Fitting a nanobody to a flavin reductase

A surface that mixes tryptophans, acidic side chains and exposed backbone poses a chemical problem: a binder must cover the greasy rings while giving buried polar groups partners to replace water. Such a site lies on the strands and loops of the target here, an NADH-dependent flavin reductase from Actinomycetes. All structures and outcomes below reflect a model's predictions, and none is a laboratory measurement.

Target sequence: MIELPAQEVGPDQLRAAFGCFPSGVTAVCAMVDGEPTGMAASSFTSVSMDPALVSICIQNSSRTWRQLRSLLRLGVSVLASGQDPDCRNLARPAGDRFQDVPWGQNADGSVFIEGAAAWLNCGIHTVVPAGDHAIVLLRVHELWCDAAVEPLVFHGSKFRTLAIA

Starting nanobody: QVQLVESGGGLVQAGGSLRLSCAASGFTARIHYAHWYRQAPGKEREWVAAISIRRGSTHYADSVKGRFTISRDNAKNTVYLQMNSLKPEDTAVYYCNVLAFTEDHRIERYWGQGTQVTVSA

Predicted complex (target, then binder):
Amino acid sequence: MIELPAQEVGPDQLRAAFGCFPSGVTAVCAMVDGEPTGMAASSFTSVSMDPALVSICIQNSSRTWRQLRSLLRLGVSVLASGQDPDCRNLARPAGDRFQDVPWGQNADGSVFIEGAAAWLNCGIHTVVPAGDHAIVLLRVHELWCDAAVEPLVFHGSKFRTLAIA
Amino acid sequence: QVQLVESGGGLVQAGGSLRLSCAASGFTARIHYAHWYRQAPGKEREWVAAISIRRGSTHYADSVKGRFTISRDNAKNTVYLQMNSLKPEDTAVYYCNVLAFTEDHRIERYWGQGTQVTVSA
């Protein structure tokens, strides 16, 4: 076994190490005061089959999350290959994040991104404080998926697509 | 006033073929996905095949893979299911389902009335 030298745990080293782990990309969206609101998240994880739970990790400082966290239903879209522009629009710091994003809403106010690989209609199950973030457990109430749709991947701080191994 | 009308069902002997059609009318919404489902008597509805209208990608349940082909004709607003090498266990009512985004940003799912397929031994 080869031991690596100990290094101090700093933000740059953490970002580098975390960037080594590839992730999917989700959009978490809902109607707020008659307007679509949402954010991108790459920390999505499946958690439980019964009850059906997924998790996302959200910065405590997120203004978007402060708008979403009181809502009954949140739409989670698992973004597809080629939807990196939608993800970038949802991450804009100002302006209308949905202007160029194809979206639709359910009657319960959950919002979904057209063309996504999957849609999960979720409610907040539990919010767990976790340092400068919270782990948000979401109960999945309804879902739709299209397994043929290739996912959007986030790795090395870049959007990527899958290649056949 | 969106309507889906399935047609093309009927009685066929094992090993035969049928082509189902699902014609959409009254559409002001963008269809993004179309599916075929089937339901045999006394059983739960099961998914059979799907097509992305926008992308053209197709998917099949394992039980029909290699025998059934889903396709679309966007000019006619119609989705097809070509069923070859039919087996008695394919006997069911076949339903078309579409998922669409409306002009006012609503997601709607529409079902047809179903068409009967009967495969005799």

Residues are numbered sequentially along each chain, without an antibody numbering scheme. Initially, the binder's CDR1 and CDR2 loops reach target E114, G115, A116 and D146, while CDR3 lies against target W103 to Q105, F112, E114 and W119. Each trial changes the running best, beginning with this design.

Trial 1. What happens with Y33F in CDR1 and R54K in CDR2?

Result: The design is a better predicted binder and becomes the running best. Binder Y33 touched target D146 and hydrogen-bonded to the A116 backbone; F33 instead rests against target W119, W144, C145 and D146. Position 54 gives up its salt bridge to target E114, and binder R55 trades a hydrogen bond to target G115 for contact with D146, to which binder S52 now hydrogen-bonds. Aromatic contact may help, but neither change can be credited alone.

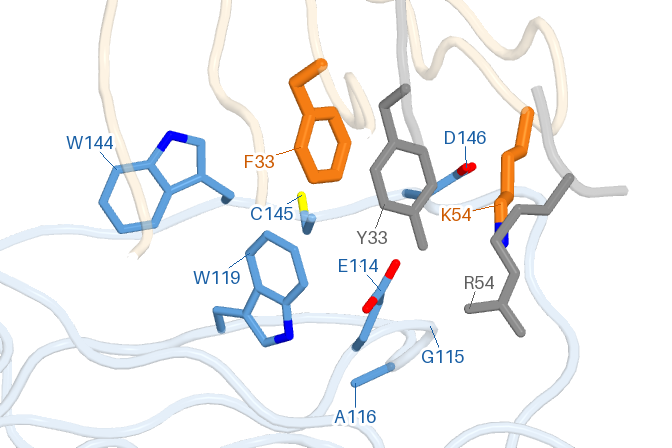
Y33F and R54K near target E114, W119, W144 and D146, with old side chains gray, new ones orange and target residues blue. The close-ups each come from a single predicted structure, whose polar contacts are dashed; some don't hold up in repeat predictions, and the text doesn't count them.

Trial 2. How does S52R in CDR2 fare?

Result: It makes a far poorer predicted binder. Arginine replaces serine's hydrogen bond to target D146 with a salt bridge and bonds to the target backbone at G115 and A116. However, binder F33 and R55 lose touch with D146, and binder H32 loses a hydrogen bond to target E114. The long side chain probably displaces its neighbors.

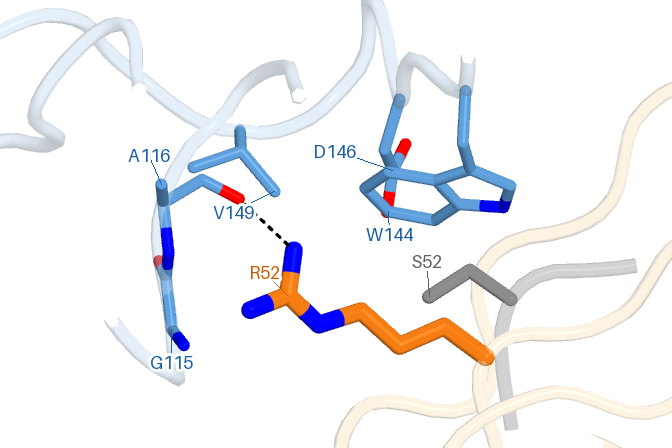
S52R beside target G115, A116 and D146.

Trial 3. What about S52K with R55L, both in CDR2?

Result: This too is a far poorer predicted binder. K52 forms a salt bridge with target D146, while L55 keeps arginine's contact with target V149 but not D146. Binder F33 leaves target C145, binder I107 leaves target N106, and binder R109 loses its salt bridge to target E142. The pair seems to disturb the fit well beyond CDR2.

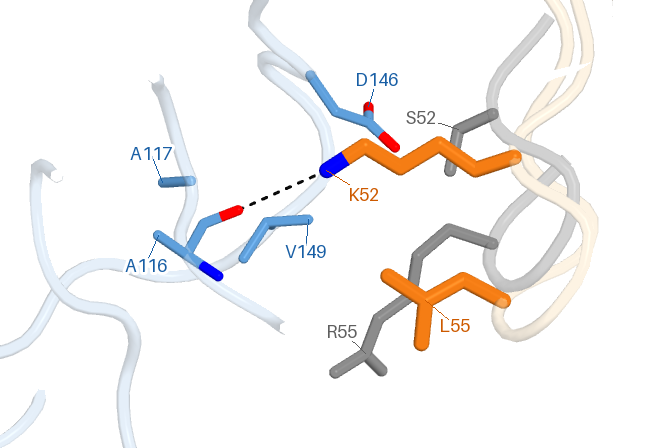
S52K and R55L near target D146 and V149.

Trial 4. What follows from S52R in CDR2 plus R106N in CDR3?

Result: The variant is a far poorer predicted binder, and the model cannot place it reliably. Binder S52 had bonded to target D146, whereas binder R106 only grazed target Q105. S52R is costly by itself, so the effect of R106N remains unclear.

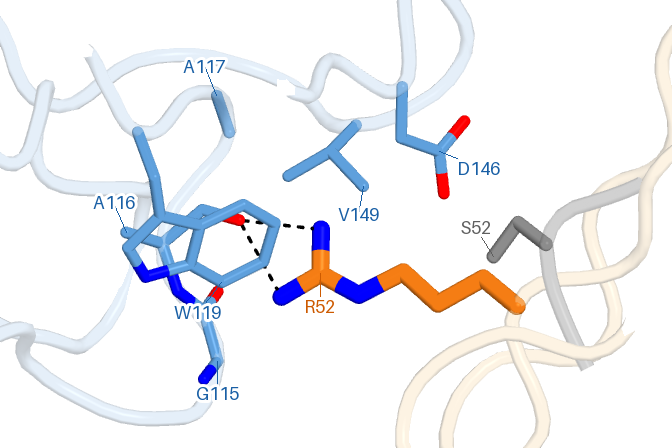
S52R with target G115, A116, W119 and D146.

Trial 5. How does the design respond to R109Y in CDR3?

Result: It becomes a far poorer predicted binder, with an uncertain position on the target. Binder R109 paired with target E142 and lay against W144. Tyrosine could cover a ring but cannot supply a positive charge, a plausible reason for the loss.

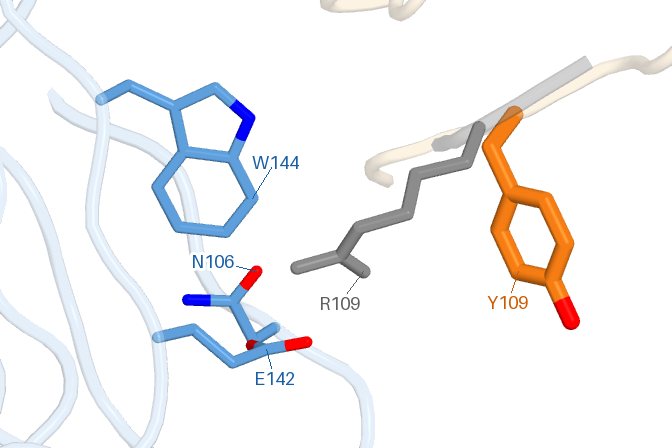
R109Y laid onto the earlier design's pose, near target N106, E142 and W144.

Trial 6. What does H105W in CDR3 do?

Result: A far poorer predicted binder emerges, with no dependable placement. Binder H105 touched target W103, hydrogen-bonded to its backbone and paired backbone to backbone with target Q105. The larger ring may not fit that arrangement.

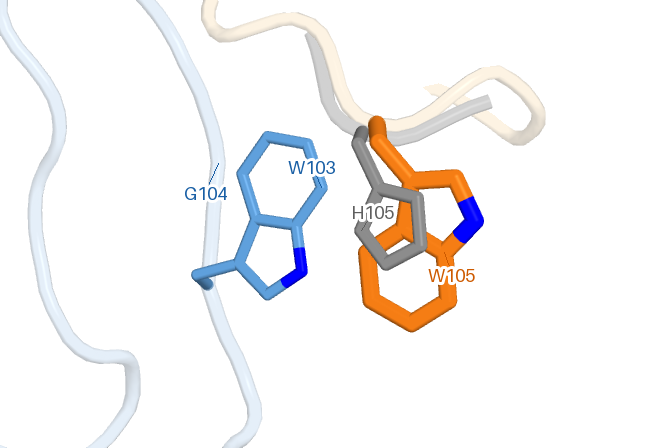
H105W beside target W103 and G104.

Trial 7. Where does R55I in CDR2 lead?

Result: It leads to a poorer predicted binder. Isoleucine keeps arginine's contacts with target D146 and V149 and adds A148, but binder F33 loses D146. A branched, greasy side chain may be an awkward neighbor for the aspartate, though the contacts do not settle the cause.

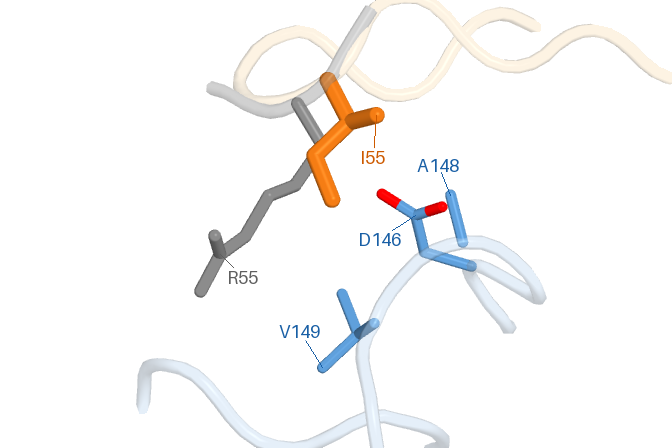
R55I near target D146, A148 and V149.

Trial 8. What is the effect of R30E in CDR1?

Result: The design is a poorer predicted binder. Binder R30 formed a salt bridge with target E114, and glutamate puts a negative charge there instead. Attraction presumably turns into repulsion.

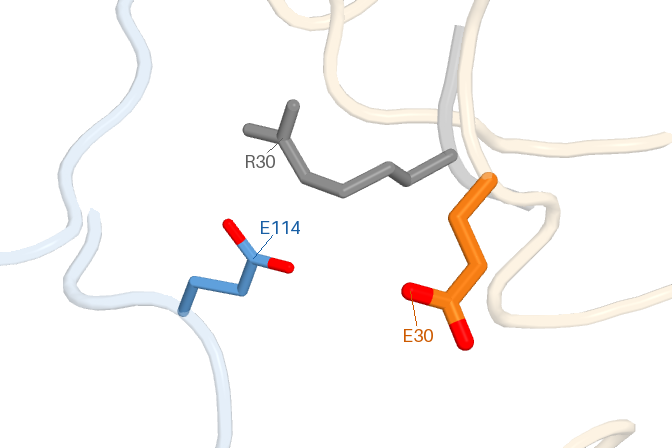
R30E beside target E114.

Trial 9. How does S52F in CDR2 compare?

Result: It gives a poorer predicted binder. Phenylalanine touches target D146 and V149 but cannot make serine's hydrogen bond. Binder H32 loses its bond to target E114, and binder F33 and R55 lose target C145 and D146, respectively. As with arginine and lysine, extra bulk here appears disruptive.

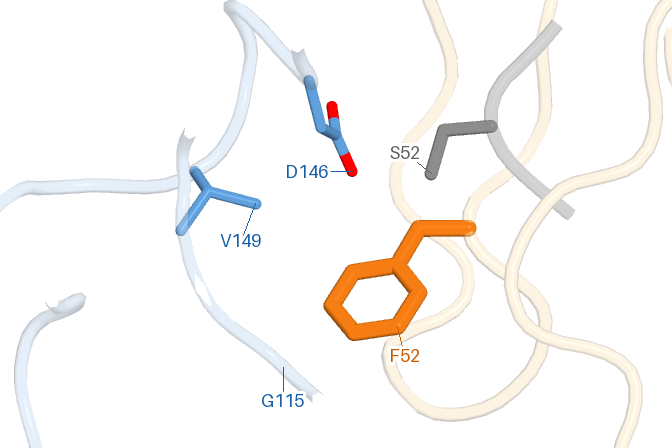
S52F among target G115, D146 and V149.

Trial 10. What comes of F33Y in CDR1 with S52I in CDR2?

Result: Together they make a poorer predicted binder. Y33 stays against target W119 and W144 but loses C145 and D146. I52 touches target D146 without a hydrogen bond; binder H59 gains one to it, while binder S57 loses its own. Binder R55 also leaves D146, and binder L99 leaves target W144. Earlier results make S52I the suspect, but this trial cannot separate the changes.

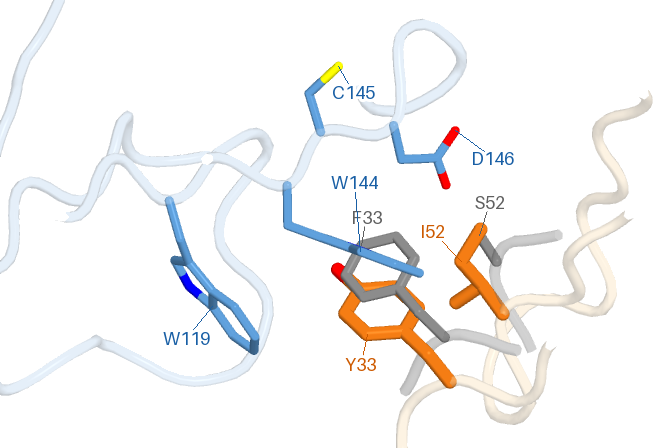
F33Y and S52I near target W119, W144, C145 and D146.

Trial 11. What happens with R55G in CDR2?

Result: The design is a better predicted binder and takes over as the running best. Arginine's contacts with target D146 and V149 give way to a hydrogen bond from glycine's backbone to D146. Binder F33 loses D146, but binder S57 settles against it and bonds to the target backbone at A147 and A148. Removing the side chain probably lets the loop approach in a way that isoleucine does not.

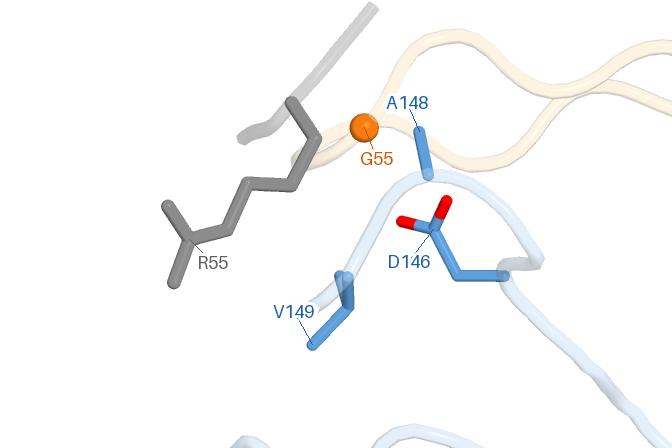
R55G near target D146, A148 and V149.

Trial 12. How do K54L in CDR2 and I107W in CDR3 fare together?

Result: They yield a far poorer predicted binder whose placement is unreliable. Binder K54 touched target V149. Binder I107 nestled against target G104, Q105, N106 and F112, pairing its backbone with Q105. Tryptophan may overfill that space, but K54L could also contribute.

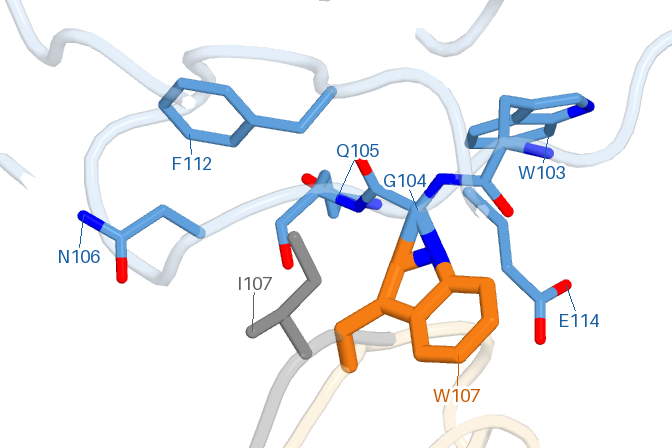
I107W near target G104, Q105, N106 and F112.

Trial 13. What does F33Y in CDR1 do alone?

Result: This is a better predicted binder and the new running best. The ring keeps its contacts with target W119, W144 and C145, and tyrosine adds a hydrogen bond to the target D146 backbone. Its hydroxyl thus seems useful with serine at binder position 52 and glycine at 55, surroundings that differ from those in trials 1 and 10.

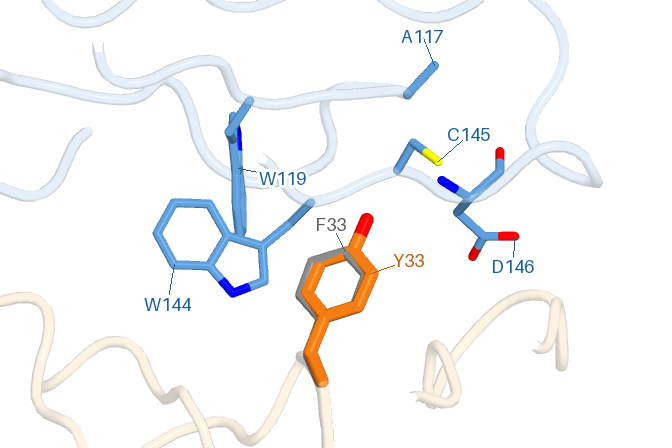
F33Y among target W119, W144, C145 and D146.

Trial 14. What is the outcome of E103D in CDR3?

Result: The variant is a comparable predicted binder, so the running best stays. Neither side chain makes lasting contact with the target, and shortening one while keeping its charge would be expected to matter little.

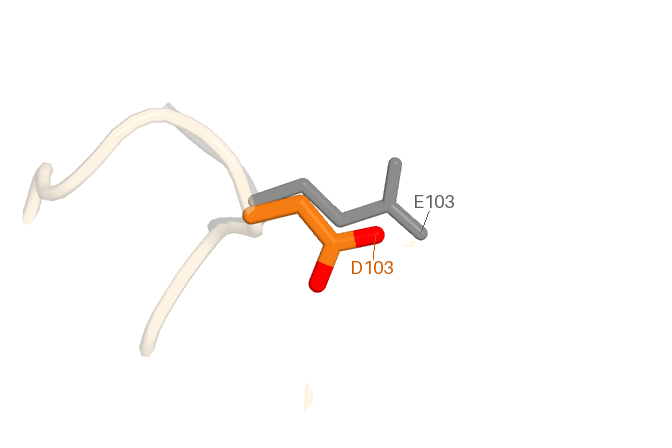
E103D, with no target residue close enough to draw.

Trial 15. What follows from A29G in CDR1 with L99R in CDR3?

Result: The pair produces a far poorer predicted binder. Position 29 has no persistent target contact either way. Binder L99 touched target W119 and W144, but arginine retains only W144. Binder Y33 loses its bond to target D146, and binder R109 leaves W144. A charge in this greasy patch is the likelier cause, although glycine could also loosen CDR1.

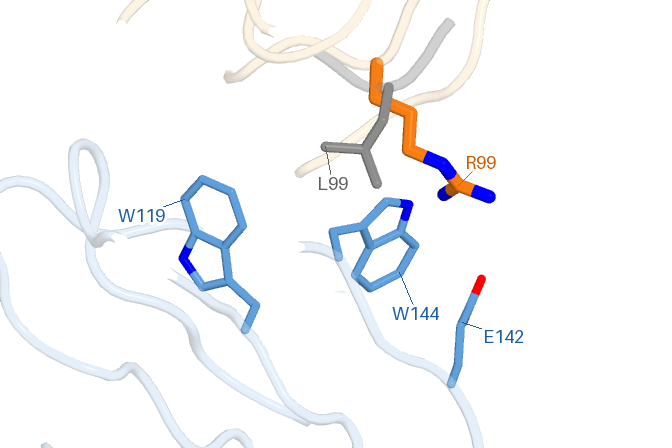
L99R near target W119, E142 and W144.

The overall best comes from trial 13. It carries R54K and R55G, with tyrosine restored at position 33, and is a far better predicted binder than the start, with a confidently modelled interface.

Final nanobody: QVQLVESGGGLVQAGGSLRLSCAASGFTARIHYAHWYRQAPGKEREWVAAISIKGGSTHYADSVKGRFTISRDNAKNTVYLQMNSLKPEDTAVYYCNVLAFTEDHRIERYWGQGTQVTVSA

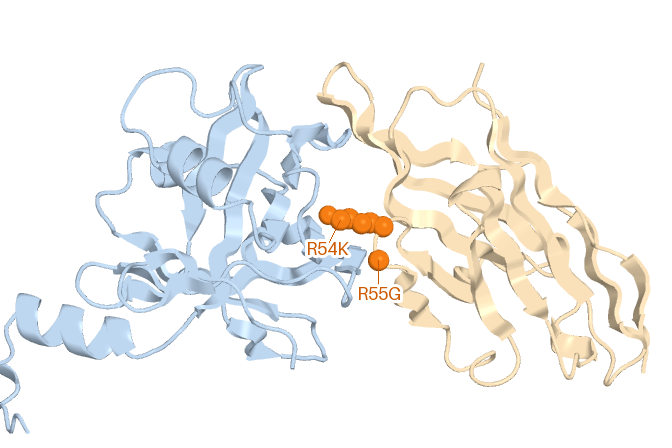
The final complex, with the target pale blue, the binder pale orange and side chains that differ from the start as orange spheres.

For this target, the predictions favor small binder residues around target D146: S52 and S57 for side-chain hydrogen bonds, and G55 for a backbone bond. Over target W119 and W144, they favor uncharged binder side chains, namely Y33, which also bonds to the D146 backbone, and L99. Binder H32 and F101, never varied, add contacts with target W119 and E114. Positive charges suit binder positions 30 and 109, opposite target E114 and E142, while binder H105 and I107 lie along the target strand from W103 to N106.

The predictions argue against bulk at binder position 52, even when it offers a salt bridge, and against a branched side chain at 55, tryptophan at 105, or giving up the positive charge at 30 or 109. Tryptophan at 107 and arginine at 99 also look unfavorable, though each is seen only alongside another change.